# Reading a minibinder interface, mutant by mutant

The target is a DUF1653 domain-containing protein from Novosphingobium sp. AP12. Its binding site is a mostly helical surface, with aromatic and other hydrophobic side chains flanked by charged ones.

Target sequence: MAAPAAPDAITRDDRLMAAKALGYRSIEDATDYRNSSKQDREFADMCEWFSLHRMRHQAPRVPAAARWRHKKRGTEYEVVAVGELQMSSNMLVDGSSVVIYRGDDDRHWVRCEDEFHDGRFEKVETT

The starting design, an 85-residue minibinder: SRRRRRRIRPKLSELTLGDLEIFYEIGKRKQDKVYDLMDKIYKKKKSGKPIDLDEFSEEELDQLEQVLPYFLIIKKRVDRVLKKN

The predicted pose of the binder on its target:
Amino acid sequence: MAAPAAPDAITRDDRLMAAKALGYRSIEDATDYRNSSKQDREFADMCEWFSLHRMRHQAPRVPAAARWRHKKRGTEYEVVAVGELQMSSNMLVDGSSVVIYRGDDDRHWVRCEDEFHDGRFEKVETT
Amino acid sequence: SRRRRRRIRPKLSELTLGDLEIFYEIGKRKQDKVYDLMDKIYKKKKSGKPIDLDEFSEEELDQLEQVLPYFLIIKKRVDRVLKKN
Repeated sequence: MAAPAAPDAITRDDRLMAAKALGYRSIEDATDYRNSSKQDREFADMCEWFSLHRMRHQAPRVPAAARWRHKKRGTEYEVVAVGELQMSSNMLVDGSSVVIYRGDDDRHWVRCEDEFHDGRFEKVETT
Repeated sequence: SRRRRRRIRPKLSELTLGDLEIFYEIGKRKQDKVYDLMDKIYKKKKSGKPIDLDEFSEEELDQLEQVLPYFLIIKKRVDRVLKKN
């Protein structure tokens, strides 16, 4: 199991997502001095969660010299990204075509190609 | 015991390997032994076989019953923020 990188900095974006996840309107509300000790611990835990999730889904910041080898086949690969599978209506089967897409927050997502093109996404006009 | 397993199994299936790694790491940093169960579940889930709850002690099952609802609340809240797509 690859250990996540140490969370030496909880970013403002991590805190914003944590506040939103807990139903606060803002980071300021989530850190209000009137909040209970339990609320403070919940916010801290949620911030940690988002920081760890972010680190797991970012492209490697240090180019790993490491390559990964399929032990039986002997073929070698480089991990490009870690993403989340989105699956709504189509079963993922061996050989399925997928779309890999990246949000503005640098998170990666994977969805069956047919689902990506089923009308939930539209191409943005270039200007 | 049997009713307990029926409550635990669906909750375990909702947690991904990635979720388990995060909860394990948080618990490890807090030195919370309950989160170490996440590593045990991770290893069993990674094997690809269905998790056999008979391999857990009654004490471990009690701990899972206590913490899994909280972990799923956290995951649900996180997913709501992350999975707007």

At the start, the binder's helix 2 lays Ile22 and Ile26 against target Trp49 and Leu52, and forms salt bridges with target Asp45, Glu48 and Arg56. Its helix 4 covers target Met46, Trp49 and Phe50 and reaches across to target Met17 and Ala21.

All structures and binding effects here come from computation, not measurement. Each mutant is made from the running best and compared with it.

## The ends of the interface and its acidic edge

Does G18E raise binding? Prediction: it does. Binder Gly18, in helix 2, only grazes target Arg56, whereas glutamate rests against target His57 and hydrogen-bonds to it. The pose shifts too, bringing binder Asp19 onto target Trp49 and binder Ile26 onto target Glu48. A new polar anchor is the likely benefit, and G18E is carried forward.

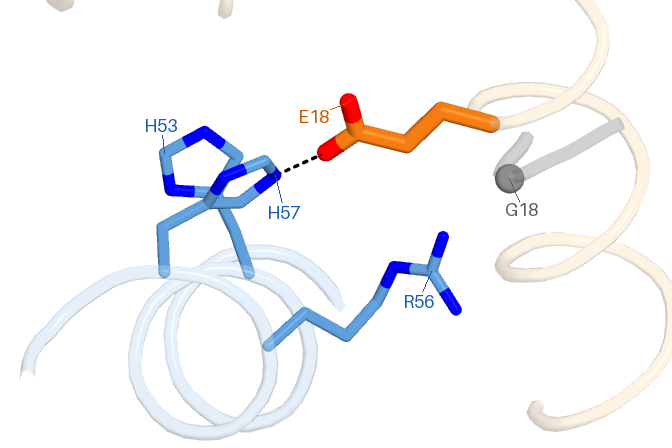
G18E beside target His53, Arg56 and His57, with the old side chain gray, the new one orange and target residues blue. In every panel, a dashed line is a polar contact in that particular model; the text counts only contacts that most of the models share.

If E18G/V81D were built, would it beat the running best? Prediction: probably not; it falls far short. No reliable bound structure emerges. Gly18 gives up the bond to target His57, but the starting design docks without it, so suspicion falls on Asp81. It puts a charge where binder Val81 nestles among target Met17, Lys20, Ala21 and Phe50, a largely nonpolar setting.

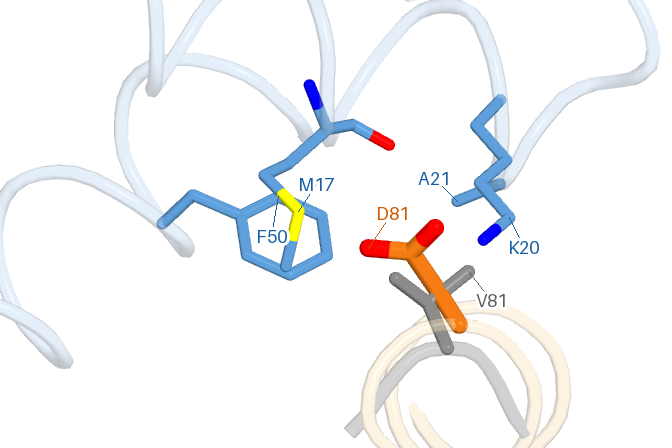
V81D laid onto the earlier pose, with target Met17, Lys20, Ala21 and Phe50.

Does I26K help or harm binding? Prediction: it harms. Binder Ile26 lies against target Glu48 and Trp49. Lysine touches target Trp49 and Leu52 and forms salt bridges with target Asp45 and Glu48, but binder Asp19 leaves Trp49 and binder Arg77 loses its hydrogen bond to the backbone of target Ala21. The new bridges apparently fail to repay those losses and the cost of partly burying a charge.

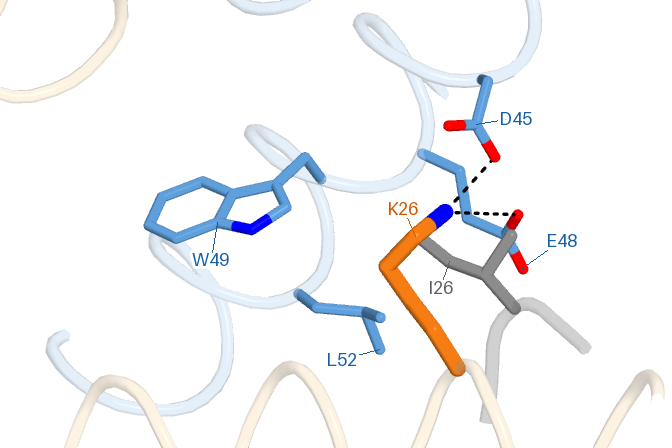
I26K with target Asp45, Glu48, Trp49 and Leu52.

Does L82I/K83L strengthen binding? Prediction: no, it lowers it sharply. Binder Leu82 sits on target Phe50 and His53, while Lys83, in the adjoining binder loop, has no stable partner. The mutant cannot be placed with confidence, so contacts do not reveal which substitution is responsible.

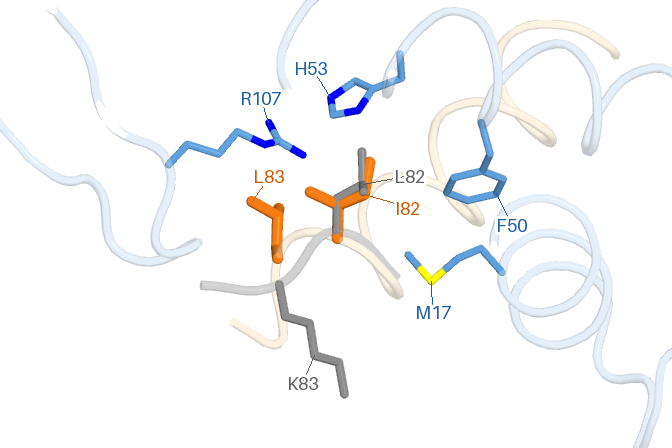
L82I/K83L laid onto the earlier pose, with target Met17, Phe50, His53 and Arg107.

Would E18D outbind the running best? Prediction: probably not; it falls short. Aspartate keeps the charge but is one carbon shorter. It loses the hydrogen bond to target His57 and only brushes that residue and its neighbors His53 and Arg56. Reach, then, seems to matter at binder position 18.

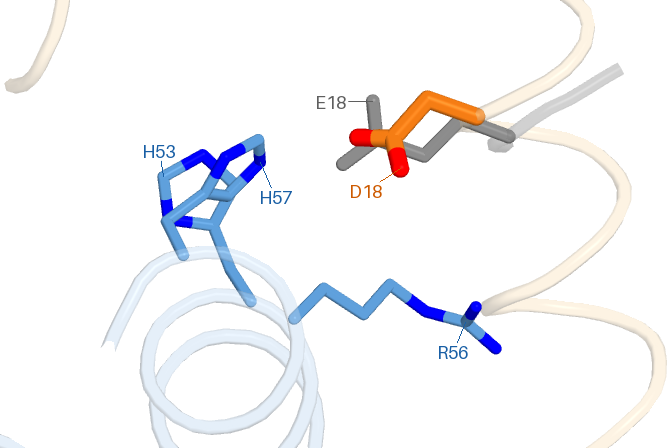
E18D with target His53, Arg56 and His57.

Is L82Y a help or a hindrance? Prediction: neither, really. Tyrosine keeps leucine's contacts with target Phe50 and His53, adds target Met17 and hydrogen-bonds to His53. Meanwhile binder Glu18 loses its packing against target His57, which may cancel the gain. The binder keeps Leu82.

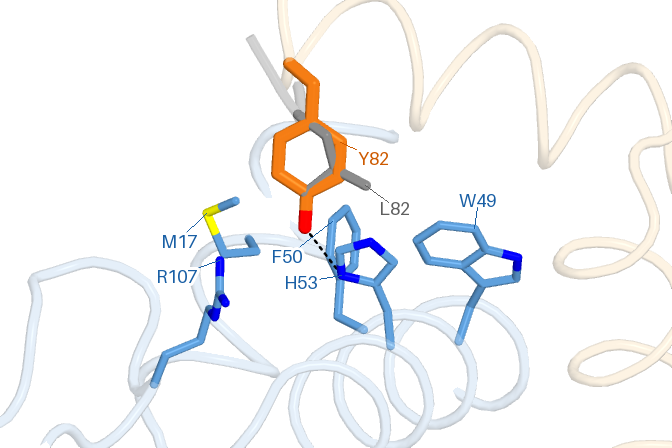
L82Y with target Met17, Trp49, Phe50, His53 and Arg107.

## The aromatic center and a flanking salt bridge

Does V78I improve binding? Prediction: it doesn't; binding drops steeply. Binder Val78, in helix 4, sits against the rings of target Trp49 and Phe50. Isoleucine adds just one carbon, yet the model finds no convincing way to dock the mutant, which suggests there is no spare room here.

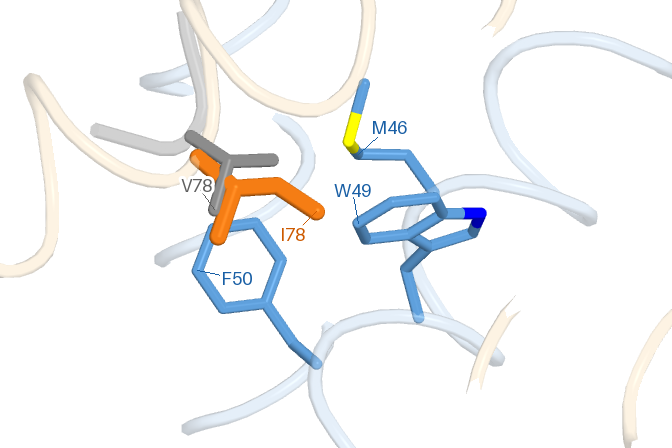
V78I with target Met46, Trp49 and Phe50.

Would a K30I mutant beat the running best? Prediction: probably not; it trails by a wide margin. Binder Lys30 forms a salt bridge with target Asp45, and with isoleucine there is no dependable pose. A plausible reason is that a hydrocarbon side chain leaves the acid without its partner.

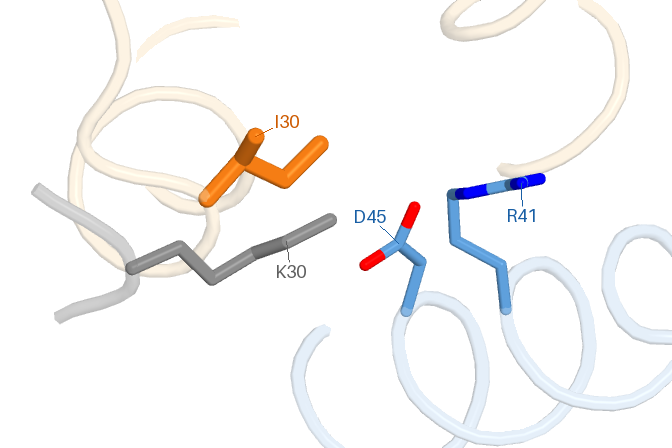
K30I laid onto the earlier pose, with target Arg41 and Asp45.

Does V78A help or harm? Prediction: it helps. Alanine still touches target Trp49 and Phe50, and binder Leu82 now reaches Trp49 too, although packing is lost between binder Asp19 and that ring, and between binder Arg29 and target Glu48. With alanine ahead of valine and isoleucine far behind, a smaller side chain probably lets helix 4 settle closer. V78A joins G18E in the running best.

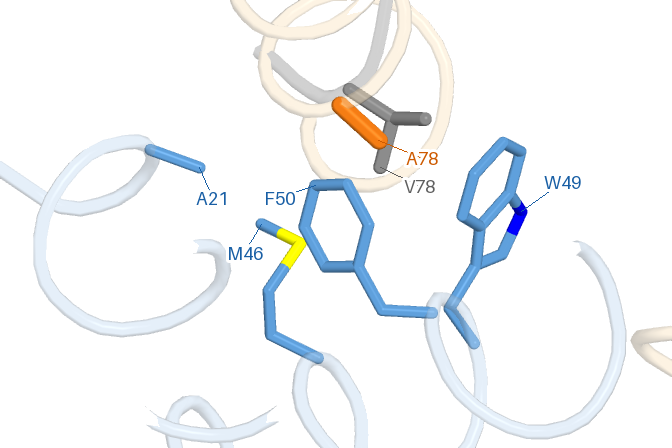
V78A with target Ala21, Met46, Trp49 and Phe50.

## Around target Met46 and Trp49

Does E18G/I74L raise binding? Prediction: no, it lowers it. Binder Ile74 spans target Met46 and Trp49, but leucine touches only Met46. Binder Gly18 again forfeits the bond to target His57, which could explain the drop alone, so the effect of leucine remains unclear.

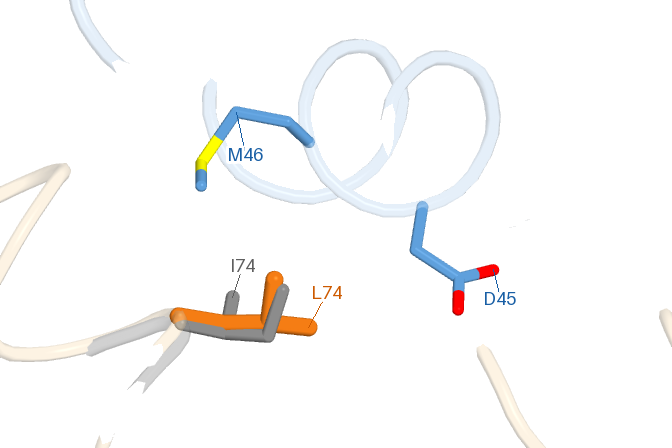
I74L with target Asp45 and Met46, the old binder laid onto the new pose.

If built, would D19S bind better than the running best? Prediction: probably not; it falls well short. Binder Asp19 only skims target Trp49, and serine makes no lasting contact. Yet the pose shifts, and binder Tyr70, Arg77 and Leu82 lose their packing on target Asp45, Met46 and Trp49, respectively. The aspartate's own contacts do not explain so large an effect.

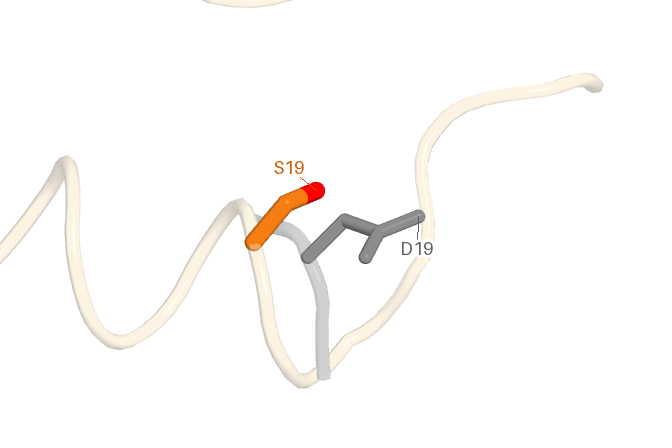
D19S with the old binder laid onto the new pose and no target residue near enough to draw.

Is I74Y good or bad for binding? Prediction: very bad. Tyrosine keeps target Met46 but trades target Trp49 for Glu42. Nearby, binder Tyr70 loses its hold on target Glu42 and Asp45, including a hydrogen bond to the latter. The bulky new ring seems to crowd out its neighbor.

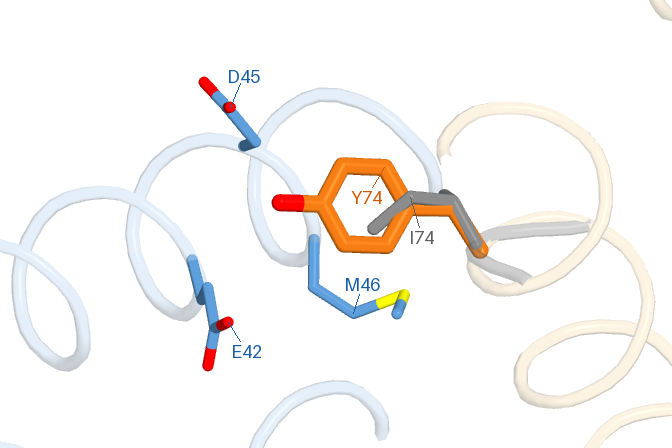
I74Y with target Glu42, Asp45 and Met46, the old binder laid onto the new pose.

Does I22E tighten binding? Prediction: no, it weakens it greatly. Binder Ile22 lies among target Trp49, Leu52, His53 and Arg56. Glutamate gains a hydrogen bond to that tryptophan and a salt bridge to the arginine, but loses the leucine. Stripping water from a carboxylate here probably costs more than those bonds return.

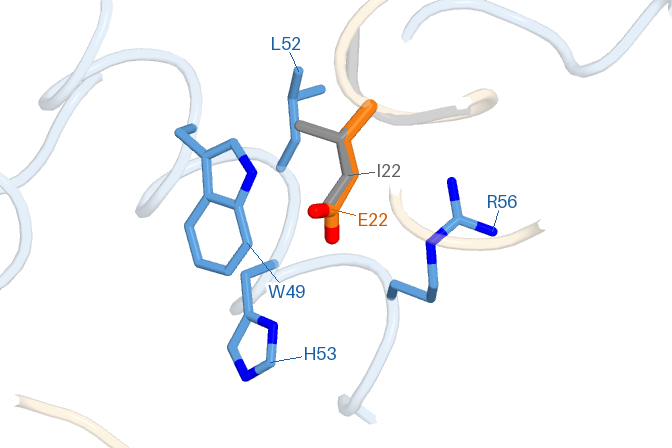
I22E with target Trp49, Leu52, His53 and Arg56, the old binder laid onto the new pose.

## Along the target helix, from Glu42 to Arg56

Would I26L/L82H overtake the running best? Prediction: probably not; it lands far behind. Binder Leu26 keeps target Glu48 and picks up Asp45, but gives up isoleucine's contacts with target Trp49 and Leu52. Binder His82 touches target Trp49, Phe50 and His53, as leucine does, though with a more polar side chain. Either substitution could weaken the hydrophobic packing.

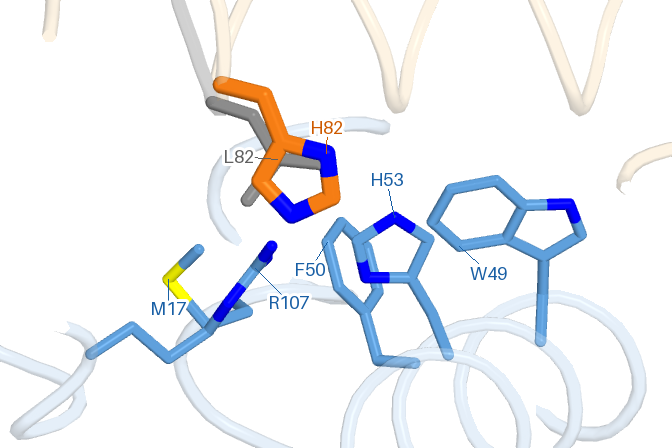
L82H with target Trp49, Phe50 and His53, the old binder laid onto the new pose.

Does Y70D help or hurt binding? Prediction: it hurts. Binder Tyr70 leans on target Glu42 and Asp45 and hydrogen-bonds to Asp45. Aspartate holds no steady contact, presumably because it is short and shares their negative charge.

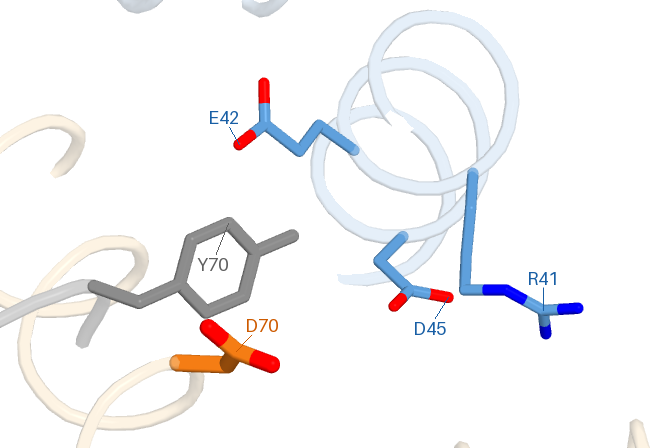
Y70D with target Arg41, Glu42 and Asp45.

Does I22H/F23V raise binding? Prediction: it does. Binder His22 keeps target Trp49 and Leu52 while letting go of His53 and Arg56, and binder Val23 touches Trp49 as phenylalanine does. Binder Asp19 and Lys75 gain contact with that ring as Leu82 loses it, and binder Glu18 now rests on target Arg56. The pair may fit better around the tryptophan, though neither substitution can take the credit alone. Both are carried forward.

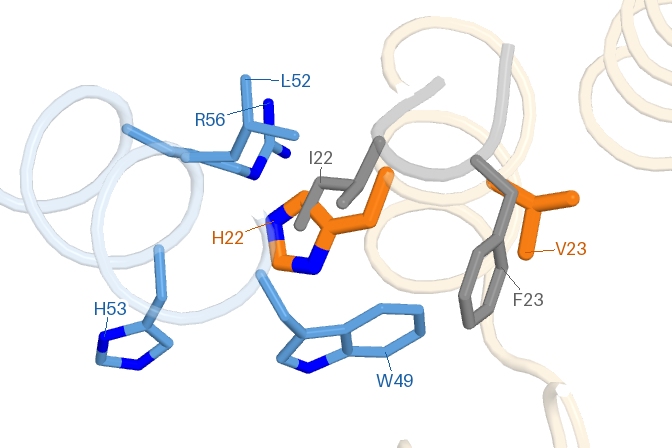
I22H/F23V with target Trp49, Leu52, His53 and Arg56.

Would H22E, if built, beat the running best? Prediction: probably not; it falls far short. Binder His22 rests on target Trp49 and Leu52, and glutamate leaves no trustworthy pose. As with I22E, a negative charge appears ill suited to this hydrophobic patch.

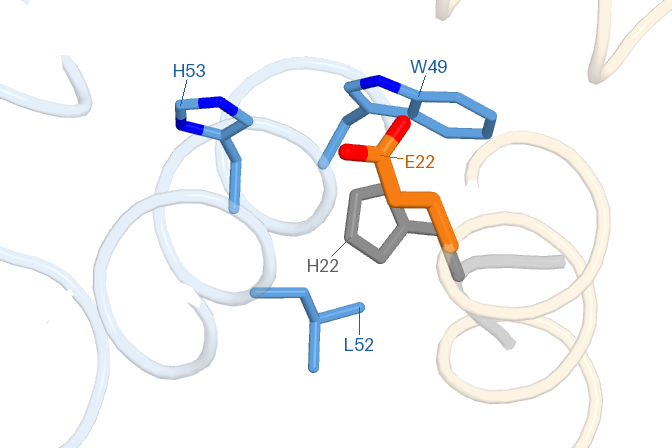
H22E laid onto the earlier pose, with target Trp49, Leu52 and His53.

Does Y70I help or harm binding? Prediction: it harms, severely. Isoleucine keeps none of tyrosine's contacts with target Glu42 and Asp45. Since both an acid and a hydrocarbon lose them, tyrosine's reach and hydroxyl probably matter. The contacts do not explain why isoleucine costs more.

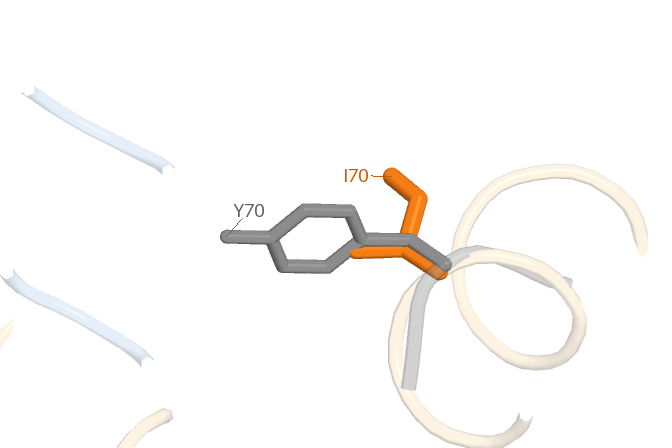
Y70I with the old binder laid onto the new pose and no target residue near enough to draw.

## The interface as a whole

The overall best design is G18E/I22H/F23V/V78A, which has a confidently modelled interface and is predicted to bind far better than the start.

Its sequence: SRRRRRRIRPKLSELTLEDLEHVYEIGKRKQDKVYDLMDKIYKKKKSGKPIDLDEFSEEELDQLEQVLPYFLIIKKRADRVLKKN

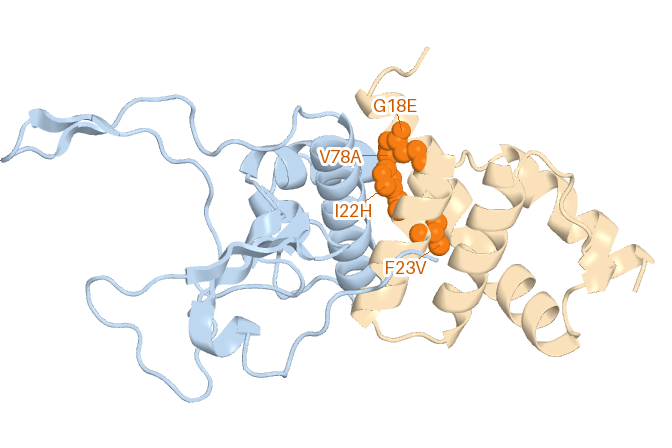
The final complex, with the target pale blue, the binder pale orange and side chains that differ from the start as orange spheres.

The predictions favor a binder that fits closely around target Trp49 and Phe50. On the binder's helix 4, that means a small alanine at 78, isoleucine at 74, a nonpolar valine at 81, and leucine or tyrosine at 82. On helix 2, they favor isoleucine at 26, and histidine at 22 paired with valine at 23.

Around that center, they favor polar side chains long enough to reach their partners: binder Glu18 for target His57, and binder Lys30 and Tyr70 for target Asp45. Binder Asp19 is also worth keeping despite its light contact. They argue against extra bulk at binder positions 74 and 78, an acid at 22 or 81, and lysine at 26. At 22 and 26, even a new salt bridge comes with weaker predicted binding.